Scientist: The target is an ARM repeat superfamily protein from Linum tenue, possibly a single domain: MFPLDEADCVGIASDPSKVGFLANLLFHSSIEARVNSAAMVEMVVVGTRCSDLRAAAVSGVEEILEGVVEMLRNPIPYPLTLKIGIKAMFALCLAKQT

The starting design is a 92-residue minibinder: MSKKKRMKILLKELAKYLKIVLKNFDSYSEVFKKIINILIDLIELIIKGDDDDDDDEFRKKNKSKTKELYDYMKKNGFDLNSDKYEDIIKEI

In silico complex, binder last:
Amino acid sequence: MFPLDEADCVGIASDPSKVGFLANLLFHSSIEARVNSAAMVEMVVVGTRCSDLRAAAVSGVEEILEGVVEMLRNPIPYPLTLKIGIKAMFALCLAKQT
Amino acid sequence: MSKKKRMKILLKELAKYLKIVLKNFDSYSEVFKKIINILIDLIELIIKGDDDDDDDEFRKKNKSKTKELYDYMKKNGFDLNSDKYEDIIKEI
């Protein structure tokens, strides 16, 4: 798997079906799927330099925020899972300020 | 219910949950506990900023708290060293 460059991040952020897929994975029954989706959310939000795309496509999408919040609500958060959720939440908070 | 109100409710519930996590889960390192505390502060500032039509005082507090969390996470080995984080932090 190749790292995401800016074009890949923009391609995901600009496609509502791809953003919707990430949102759906944040509610997946598998903790691994939720963690992977949260890591992708962080990567896409940070990798998209156009602020309108960040605000509209990922940071402003209610379902993405709901999904990251739901991931952080698990009854017994493990340190690695919590770290990834915190990074995703921080990226969303950071994007709201630009 | 409007989208903005639902997101505010979600953020309030997250802050409340994170406070419970701090009280009840003593296996976290002091670094994680401090990060969670700063994150709670930031979430609460975002909630207030949304309520007050982007009050400049809350916007400045949001920026300051955001930089505090970034600096602390970076100092303590959270992998935030991408050039993109630095560019965004410089914008705020």
């Amino acid at each position: 798997m190749f790292p995401l460059d800016e074009a890949d991040c923009v391609g995901i952020a600009s496609d509502p079906s791809k953003v919707g897929f990430l949102a759906n994975l944040l509610f997946h029954s598998s903790i691994e799927a939720r963690v992977n989706s949260a890591a992708m959310v962080e990567m896409v939000v940070v990798g998209t330099r156009c602020s309108d795309l960040r605000a509209a496509a990922v940071s402003g999408v209610e379902e993405i925020l709901e999904g990251v919040v739901e991931m952080l609500r698990n009854p017994i958060p493990y340190p690695l899972t919590l770290k990834i959720g915190i990074k995703a939440m921080f990226a969303l908070c950071l994007a709201k300020q630009t | 219910m409007s989208k903005k109100k639902r997101m505010k409710i979600l953020l309030k519930e997250l802050a409340k949950y994170l406070k419970i996590v701090l009280k009840n889960f003593d296996s976290y390192s002091e670094v994680f506990k401090k990060i969670i505390n700063i994150l709670i502060d930031l979430i609460e500032l975002i909630i207030k900023g949304d309520d007050d039509d982007d009050d400049d005082e809350f916007r400045k507090k949001n920026k300051s708290k955001t930089k505090e969390l970034y600096d602390y996470m970076k100092k303590n080995g959270f992998d935030l060293n991408s050039d993109k984080y630095e560019d965004i932090i410089k914008e705020i």

How does it sit?

Colleague: Every structure and binding effect here comes from computation rather than measurement. The binder's first helix lies along target Glu62 to Arg73, and its second along target Leu82 to Cys93. The third covers target Phe90, the following loop meets target Lys83 and Lys87, and the fourth reaches target Glu42, Val46, Arg54 and Leu94. This design is our first lead.

Scientist: True or false: the binder mutations p.Arg6Lys, p.Lys63Glu and p.Ile89Phe strengthen binding.

Colleague: False; predicted binding gets weaker. Lys6 trades packing on target Glu62 for a salt bridge with target Glu66, and Glu63 makes no steady contact. The bulkier Phe89 leaves target Leu94 for target Lys87 and Phe90. The binder shifts, losing some first-helix contacts, perhaps to accommodate that ring.

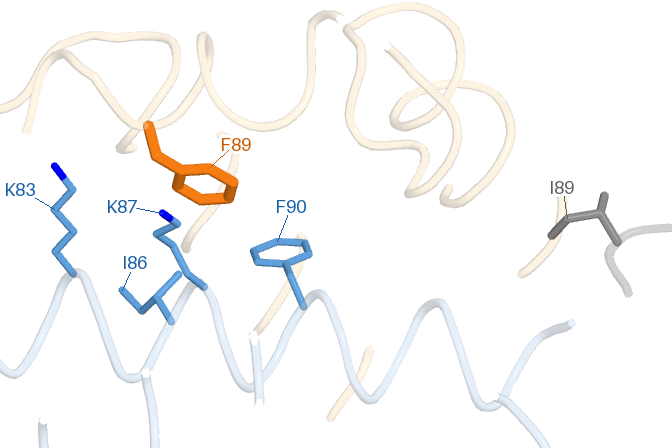
The site of p.Ile89Phe near target Lys87 and Phe90, with the old binder laid onto the new pose, the old side chain gray, the new orange and target residues blue. These views use one predicted model apiece and draw its polar contacts as dashes; only those that persist from model to model count as bonds in the text.

Scientist: Evaluate p.Leu69Gln with p.Tyr85Phe against the current lead.

Colleague: This candidate probably underperforms it badly, and has no reliable pose. Leu69 lay against target Phe90, while Tyr85 hydrogen-bonded to target Glu42. Glutamine brings polarity to a greasy patch and phenylalanine lacks the hydroxyl, so either could contribute.

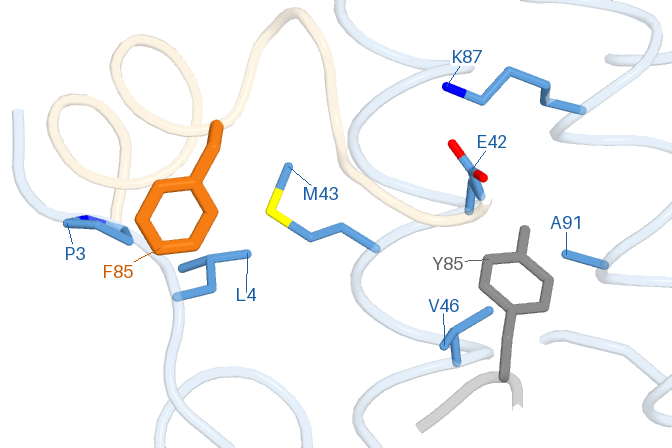
The p.Tyr85Phe variant laid onto the earlier pose, near target Glu42 and Val46.

Scientist: Could p.Arg6Lys, p.Leu39Phe, p.Asn62Gly and p.Ile88Pro give a tighter hold?

Colleague: No, a far looser hold is predicted, with no dependable placement. Leu39 touched target Met89, and Ile88 touched target Val46, Arg54 and Leu94. Proline and glycine both tend to destabilize helices, which may undermine the third and fourth.

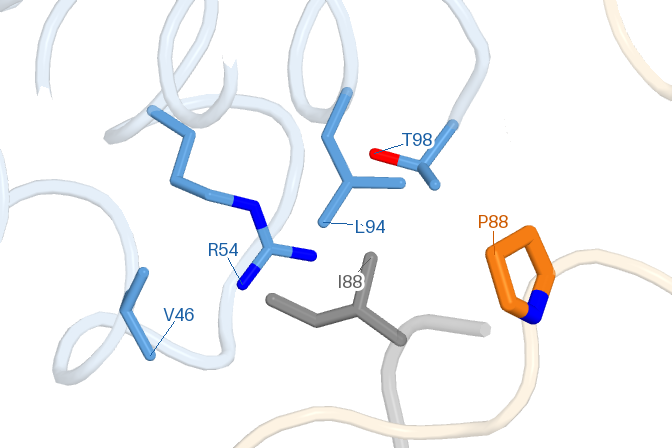
The p.Ile88Pro variant laid onto the earlier pose, near target Val46, Arg54 and Leu94.

Scientist: Should I expect p.Tyr17Asn, p.Arg59Lys and p.Glu91Gln to boost binding?

Colleague: Yes, a boost is predicted, and this becomes the current lead. Asn17 stays on target Leu72 but gives up target Arg73, Gln91 loses the salt bridge to target Arg54, and position 59 remains off the interface. Meanwhile, binder Glu13 and Phe25 gain packing on target Val69 and Pro75. The smaller residue 17 may let the first helix settle differently, though no mutation is isolated.

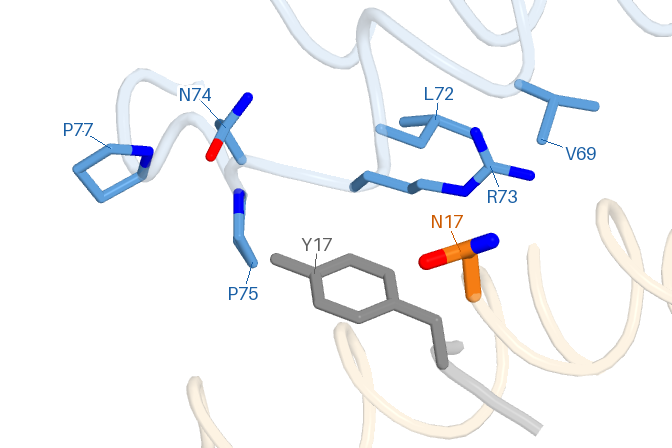
The site of p.Tyr17Asn, with target Val69, Leu72, Arg73 and Pro75.

Scientist: Is the candidate with p.Asp50Ile and p.Phe78Tyr better, worse or the same?

Colleague: About the same in predicted binding, so the lead stays. Ile50 loses a salt bridge to target Lys96. Tyr78 lets go of target Ile86 but still rests on target Lys83 and Lys87, whose long carbon stems can suit either ring.

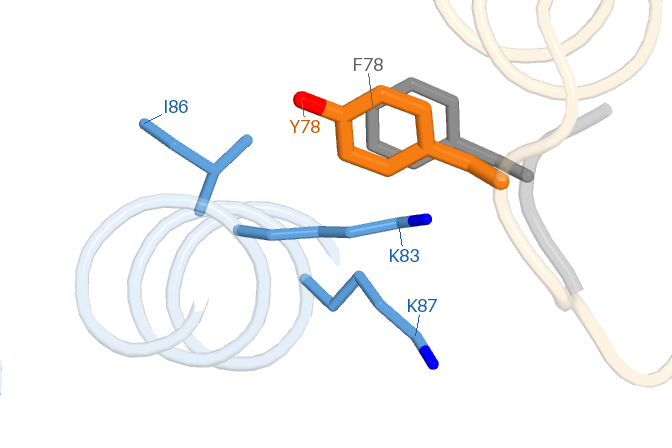
The site of p.Phe78Tyr, with target Lys83, Ile86 and Lys87.

Scientist: What are p.Phe32Leu, p.Tyr70Gln, p.Asp79Glu and p.Tyr85Phe likely to do to binding?

Colleague: They are expected to diminish it. Leu32 retains only target Leu82 from a broader patch. Phe85 keeps target Leu94 but loses target Val46, Phe90 and the Glu42 hydrogen bond. Gln70 still meets target Phe90, and Glu79 preserves the backbone bond to target Lys87, so positions 32 and 85 look the likelier causes.

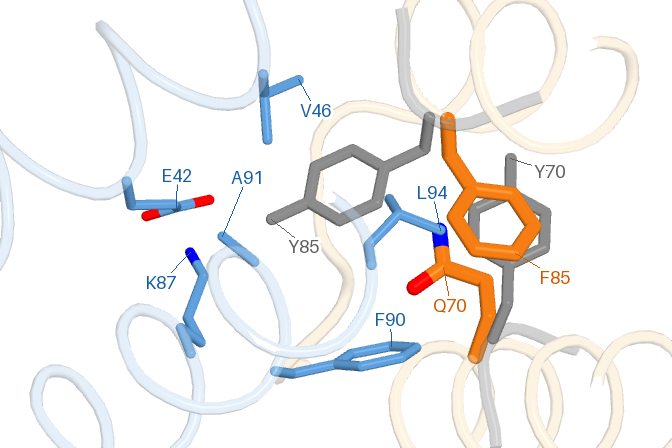
The sites of p.Tyr85Phe and p.Tyr70Gln, with target Glu42, Val46, Phe90 and Leu94.

Scientist: True or false: p.Leu10Phe, p.Asp50Asn, p.Tyr70Arg and p.Tyr85Glu strengthen binding.

Colleague: False; modelled binding gets much weaker, and the pose is uncertain. Two rings that covered target Phe90 become charged side chains, and Glu85 might repel target Glu42. Asn50 also lacks the charge that paired with target Lys96, while Phe10 adds bulk where leucine met target Leu65.

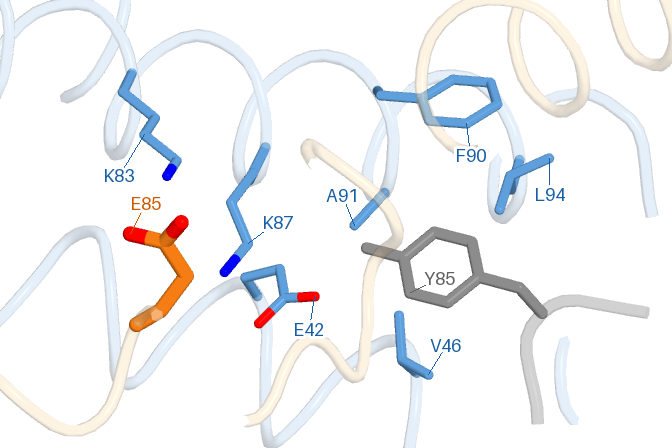
The p.Tyr85Glu variant laid onto the earlier pose, near target Glu42, Val46 and Phe90.

Scientist: Evaluate p.Ile46Lys, p.Leu69Met, p.Asp83Met and p.Gln91Asn against the current lead.

Colleague: This candidate probably underperforms it by a wide margin. Lys46 adds a hydrogen bond to the backbone of target Cys93, Met69 keeps target Phe90, and Met83 and Asn91 reach target Val46 and Arg49. However, the binder moves, and its Glu13 loses target Val69 and Arg73. Local gains may come at the expense of overall fit.

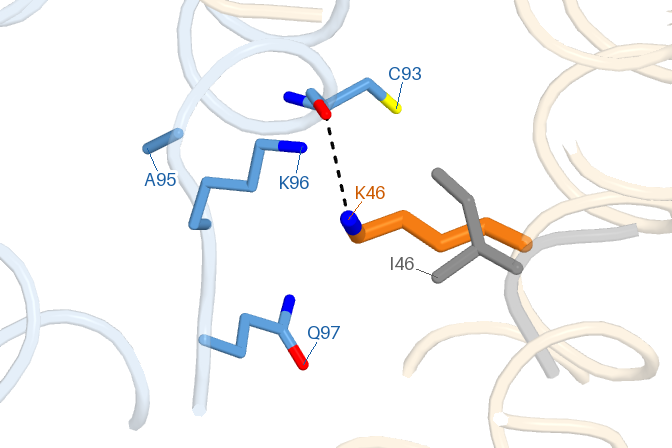
The site of p.Ile46Lys, with target Cys93, Lys96 and Gln97.

Scientist: Could p.Arg6Ala, p.Glu13Leu, p.Phe78Glu and p.Lys84Glu tighten the hold?

Colleague: No, the computed hold is looser. Glu84 gains a salt bridge to target Arg49, but Ala6 and Leu13 forfeit those to target Glu66 and Arg73. Glu78 only grazes target Lys83 and Lys87, suggesting that a complementary charge cannot replace the ring's packing.

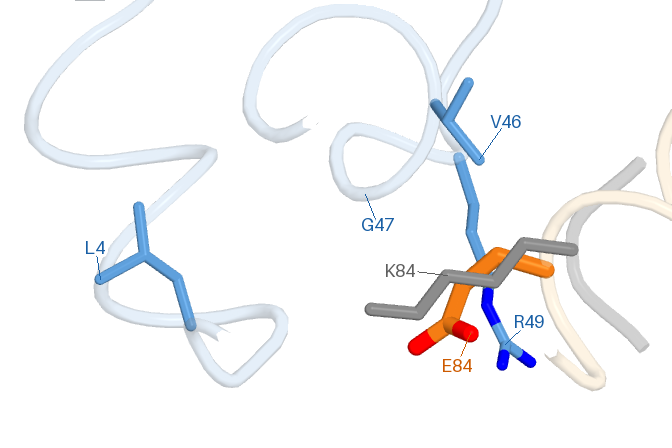
The site of p.Lys84Glu, with target Val46, Gly47 and Arg49.

Scientist: Should I expect a boost from p.Phe32Val, p.Leu42His and p.Ile92Tyr?

Colleague: No, expect a steep decline. Val32 hardly reaches target Leu82 and Ile86, which phenylalanine covered. His42 exchanges packing on target Phe90 for a hydrogen bond to target Gln97, and Tyr92 moves from that glutamine to target Leu94 and Thr98. The lost hydrophobic cover plausibly outweighs these additions.

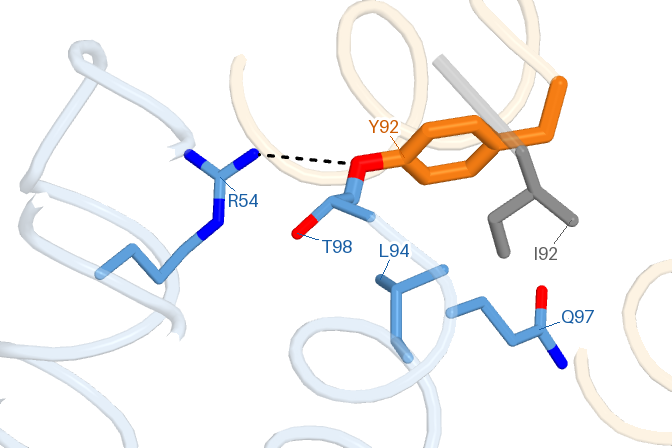
The site of p.Ile92Tyr, with target Leu94, Gln97 and Thr98.

Scientist: Is the candidate with p.Phe25Met, p.Gly49Ile, p.Asn62Phe and p.Glu86Gln better, worse or the same?

Colleague: Better, by prediction, and all four carry forward. Ile49 and Phe62 both lie against target Gln97, where their predecessors offered little or nothing. Met25 gives up target Pro75, and position 86 still has no steady contact. The second helix also gains packing on target Ile86, Phe90 and Lys96, so broader coverage of that target helix may explain the gain.

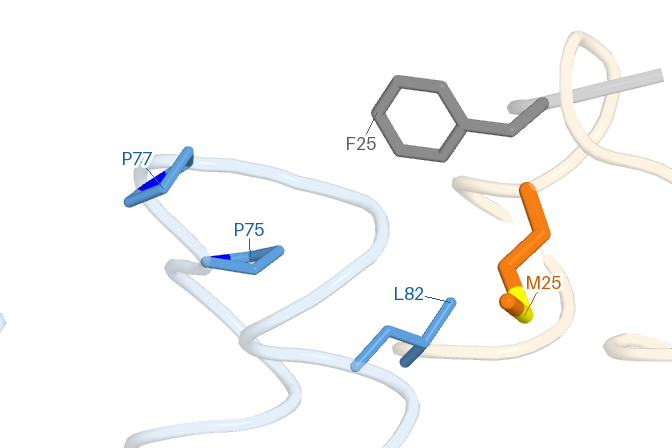
The site of p.Phe25Met, with target Pro75, Pro77 and Leu82.

Scientist: What are p.Leu18Val and p.Ile46Met likely to do?

Colleague: Likely diminish predicted binding. Val18 loses leucine's faint contact with target Val69 and Leu72. Met46 retains target Cys93, Lys96 and Gln97, but binder Ile49 slips off that glutamine. These small changes don't clearly explain the decline.

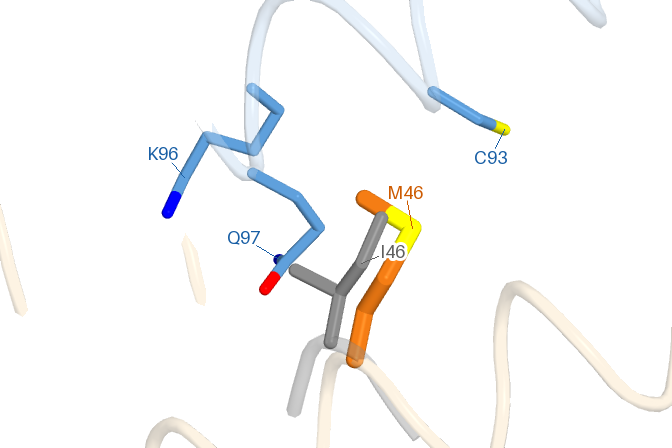
The site of p.Ile46Met, with target Cys93, Lys96 and Gln97.

Scientist: True or false: p.Leu14Gly with p.Asp87Glu strengthens binding.

Colleague: True, predicted binding improves, making this the current lead. The longer Glu87 forms a salt bridge with target Arg49, where aspartate had no steady contact. Gly14 surrenders packing on target Leu65 and Val69, yet binder Lys3 and Met7 gain target Glu62, and binder Leu11 gains target Leu65. Either the bridge or a reseated first helix could be responsible.

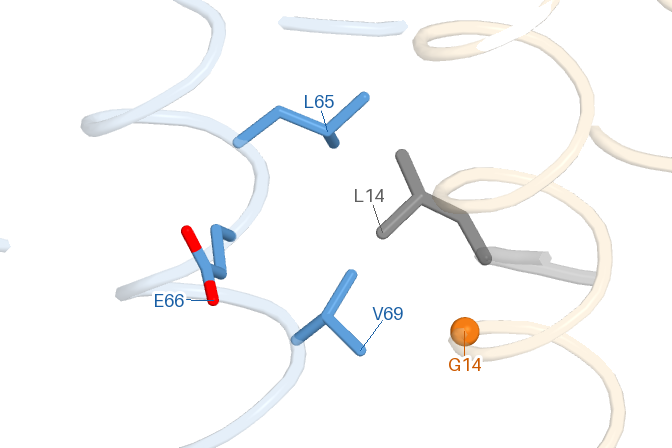
The site of p.Leu14Gly, with target Leu65, Glu66 and Val69.

Scientist: Evaluate p.Ile46Thr, p.Phe62Leu and p.Ile88Glu against that lead.

Colleague: This candidate probably matches it, and is not kept. The smaller Thr46 and Leu62 lose target Gln97 and Cys93, respectively. Glu88 forms a salt bridge with target Arg54 while still touching target Leu94, but binder Gln91 loses its hydrogen bond to that arginine. Gains and losses seem to cancel.

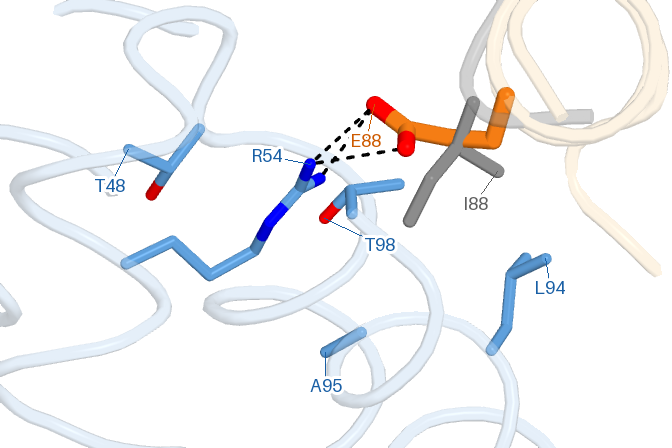
The site of p.Ile88Glu, with target Arg54 and Leu94.

Scientist: Could p.Phe78Leu, p.Leu80Ile and p.Tyr85Trp give a tighter hold?

Colleague: No, a much looser one is expected, without a trustworthy pose. Phe78 and Leu80 both rested on target Lys87, and their replacements reshape that loop's surface. Tryptophan is larger than Tyr85 and lacks its hydroxyl, so it may fit poorly beside target Glu42.

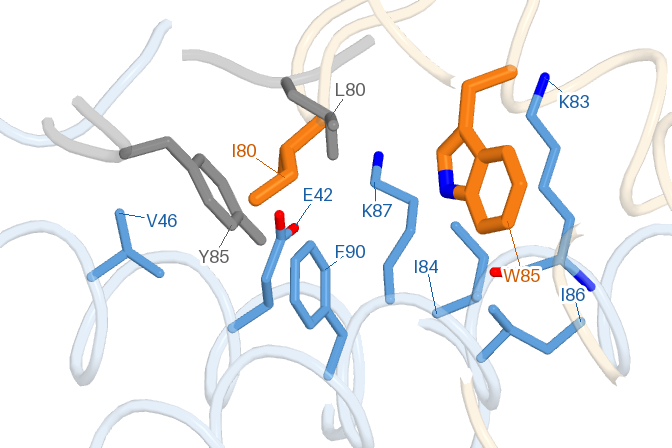
The variant with p.Tyr85Trp and p.Leu80Ile laid onto the earlier pose, near target Glu42, Lys87 and Phe90.

Scientist: Should I expect p.Leu18Ser, p.Val21Trp, p.Tyr28Pro and p.Thr66Val to boost binding?

Colleague: No, expect a large decline. Trp21 and Val66 keep their predecessors' partners, and position 28 stays off the interface. However, Ser18 and binder Asn17 both lose target Leu72, and Asn17 also loses its hydrogen bond to the backbone of target Val69. Uncovering that patch may be costly.

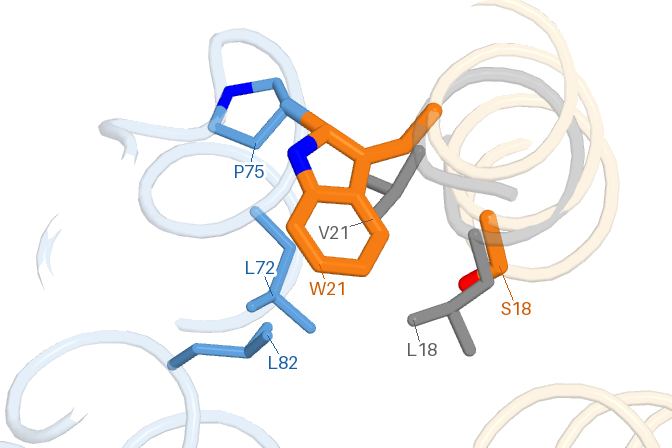
The sites of p.Val21Trp and p.Leu18Ser, with target Leu72, Pro75 and Leu82.

Scientist: Is the candidate with p.Leu10Arg, p.Glu13Asp, p.Ile35Arg and p.Phe78Trp better, worse or the same?

Colleague: Far worse in the prediction, which cannot place it reliably. Leu10 and Ile35 covered target Leu65 and Ile86, hydrophobic surfaces that probably suit arginine poorly. Trp78 enlarges the ring that met target Lys83 and Lys87, while Glu13 had little contact to lose.

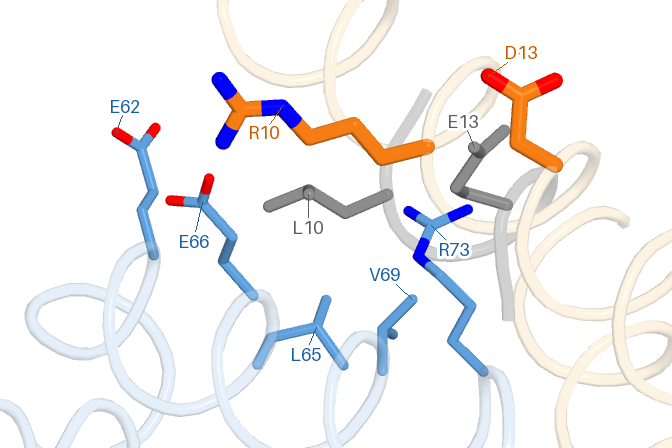
The variant with p.Leu10Arg and p.Glu13Asp laid onto the earlier pose, near target Glu62, Leu65, Glu66 and Arg73.

Scientist: What are p.Glu13Leu and p.Phe78Tyr likely to do?

Colleague: Likely nothing to predicted binding, so the lead stands. Leu13 makes fuller contact with target Val69, and Tyr78 again preserves packing on target Lys83 and Lys87. Binder Phe32 and Ile35 lose target Lys83 and Ile86, respectively, perhaps offsetting the gain.

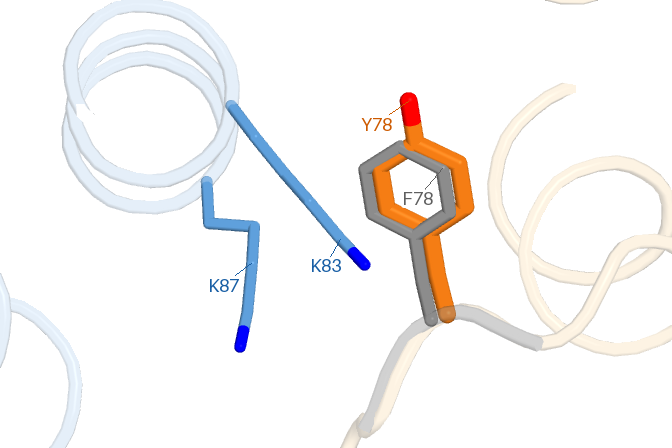
The site of p.Phe78Tyr, with target Lys83 and Lys87.

Scientist: True or false: p.Leu10Tyr, p.Asn17Trp and p.Ile43Thr strengthen binding.

Colleague: False; computed binding gets much weaker. Tyr10 keeps leucine's partners, but Trp17 loses target Leu72 and the hydrogen bond to target Val69's backbone. Thr43 scarcely reaches target Met89, which isoleucine covered. Crowding along the first helix and thinner packing on the second may both contribute.

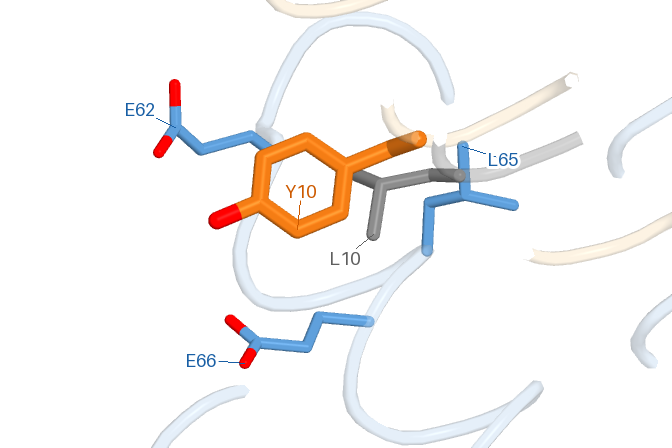
The site of p.Leu10Tyr, with target Glu62, Leu65 and Glu66.

Scientist: Which design comes out best overall?

Colleague: The one combining p.Leu14Gly, p.Tyr17Asn, p.Phe25Met, p.Gly49Ile, p.Arg59Lys, p.Asn62Phe, p.Glu86Gln, p.Asp87Glu and p.Glu91Gln. It is predicted to bind far better than the start, with a confidently modelled interface.

Its sequence is: MSKKKRMKILLKEGAKNLKIVLKNMDSYSEVFKKIINILIDLIELIIKIDDDDDDDEFKKKFKSKTKELYDYMKKNGFDLNSDKYQEIIKQI

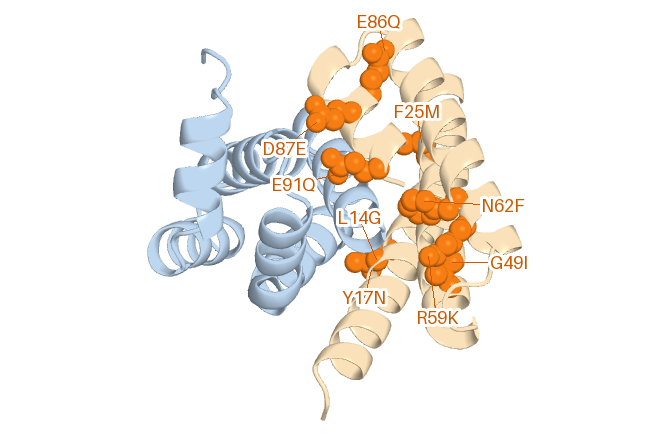
The whole final complex, with the target pale blue, the binder pale orange and side chains that differ from the start as orange spheres.

Scientist: So what does this target want from a binder?

Colleague: Mutations came in groups, so individual preferences are inferences. The predictions favor hydrophobic cover over target Leu82, Ile86, Met89 and Phe90, supplied by binder Phe32, Ile35, Leu39, Leu42, Ile43, Leu69 and Tyr70. They favor tyrosine at binder position 85, which combines packing with a hydrogen bond to target Glu42; every candidate replacing it fares worse. At binder position 78, phenylalanine or tyrosine suits target Lys83 and Lys87.

Along the binder's first helix, they favor leucines at 10 and 18, with compact residues at 14 and 17. Uncharged side chains at binder positions 46 and 62 suit target Cys93 and Gln97. Binder Glu87 can pair with target Arg49 at the rim, although bridges to that arginine also appear in losing candidates.

The predictions argue against shrinking binder Phe32, putting proline in a contacting helix, placing charges on the hydrophobic face, or trading central packing for an extra polar contact.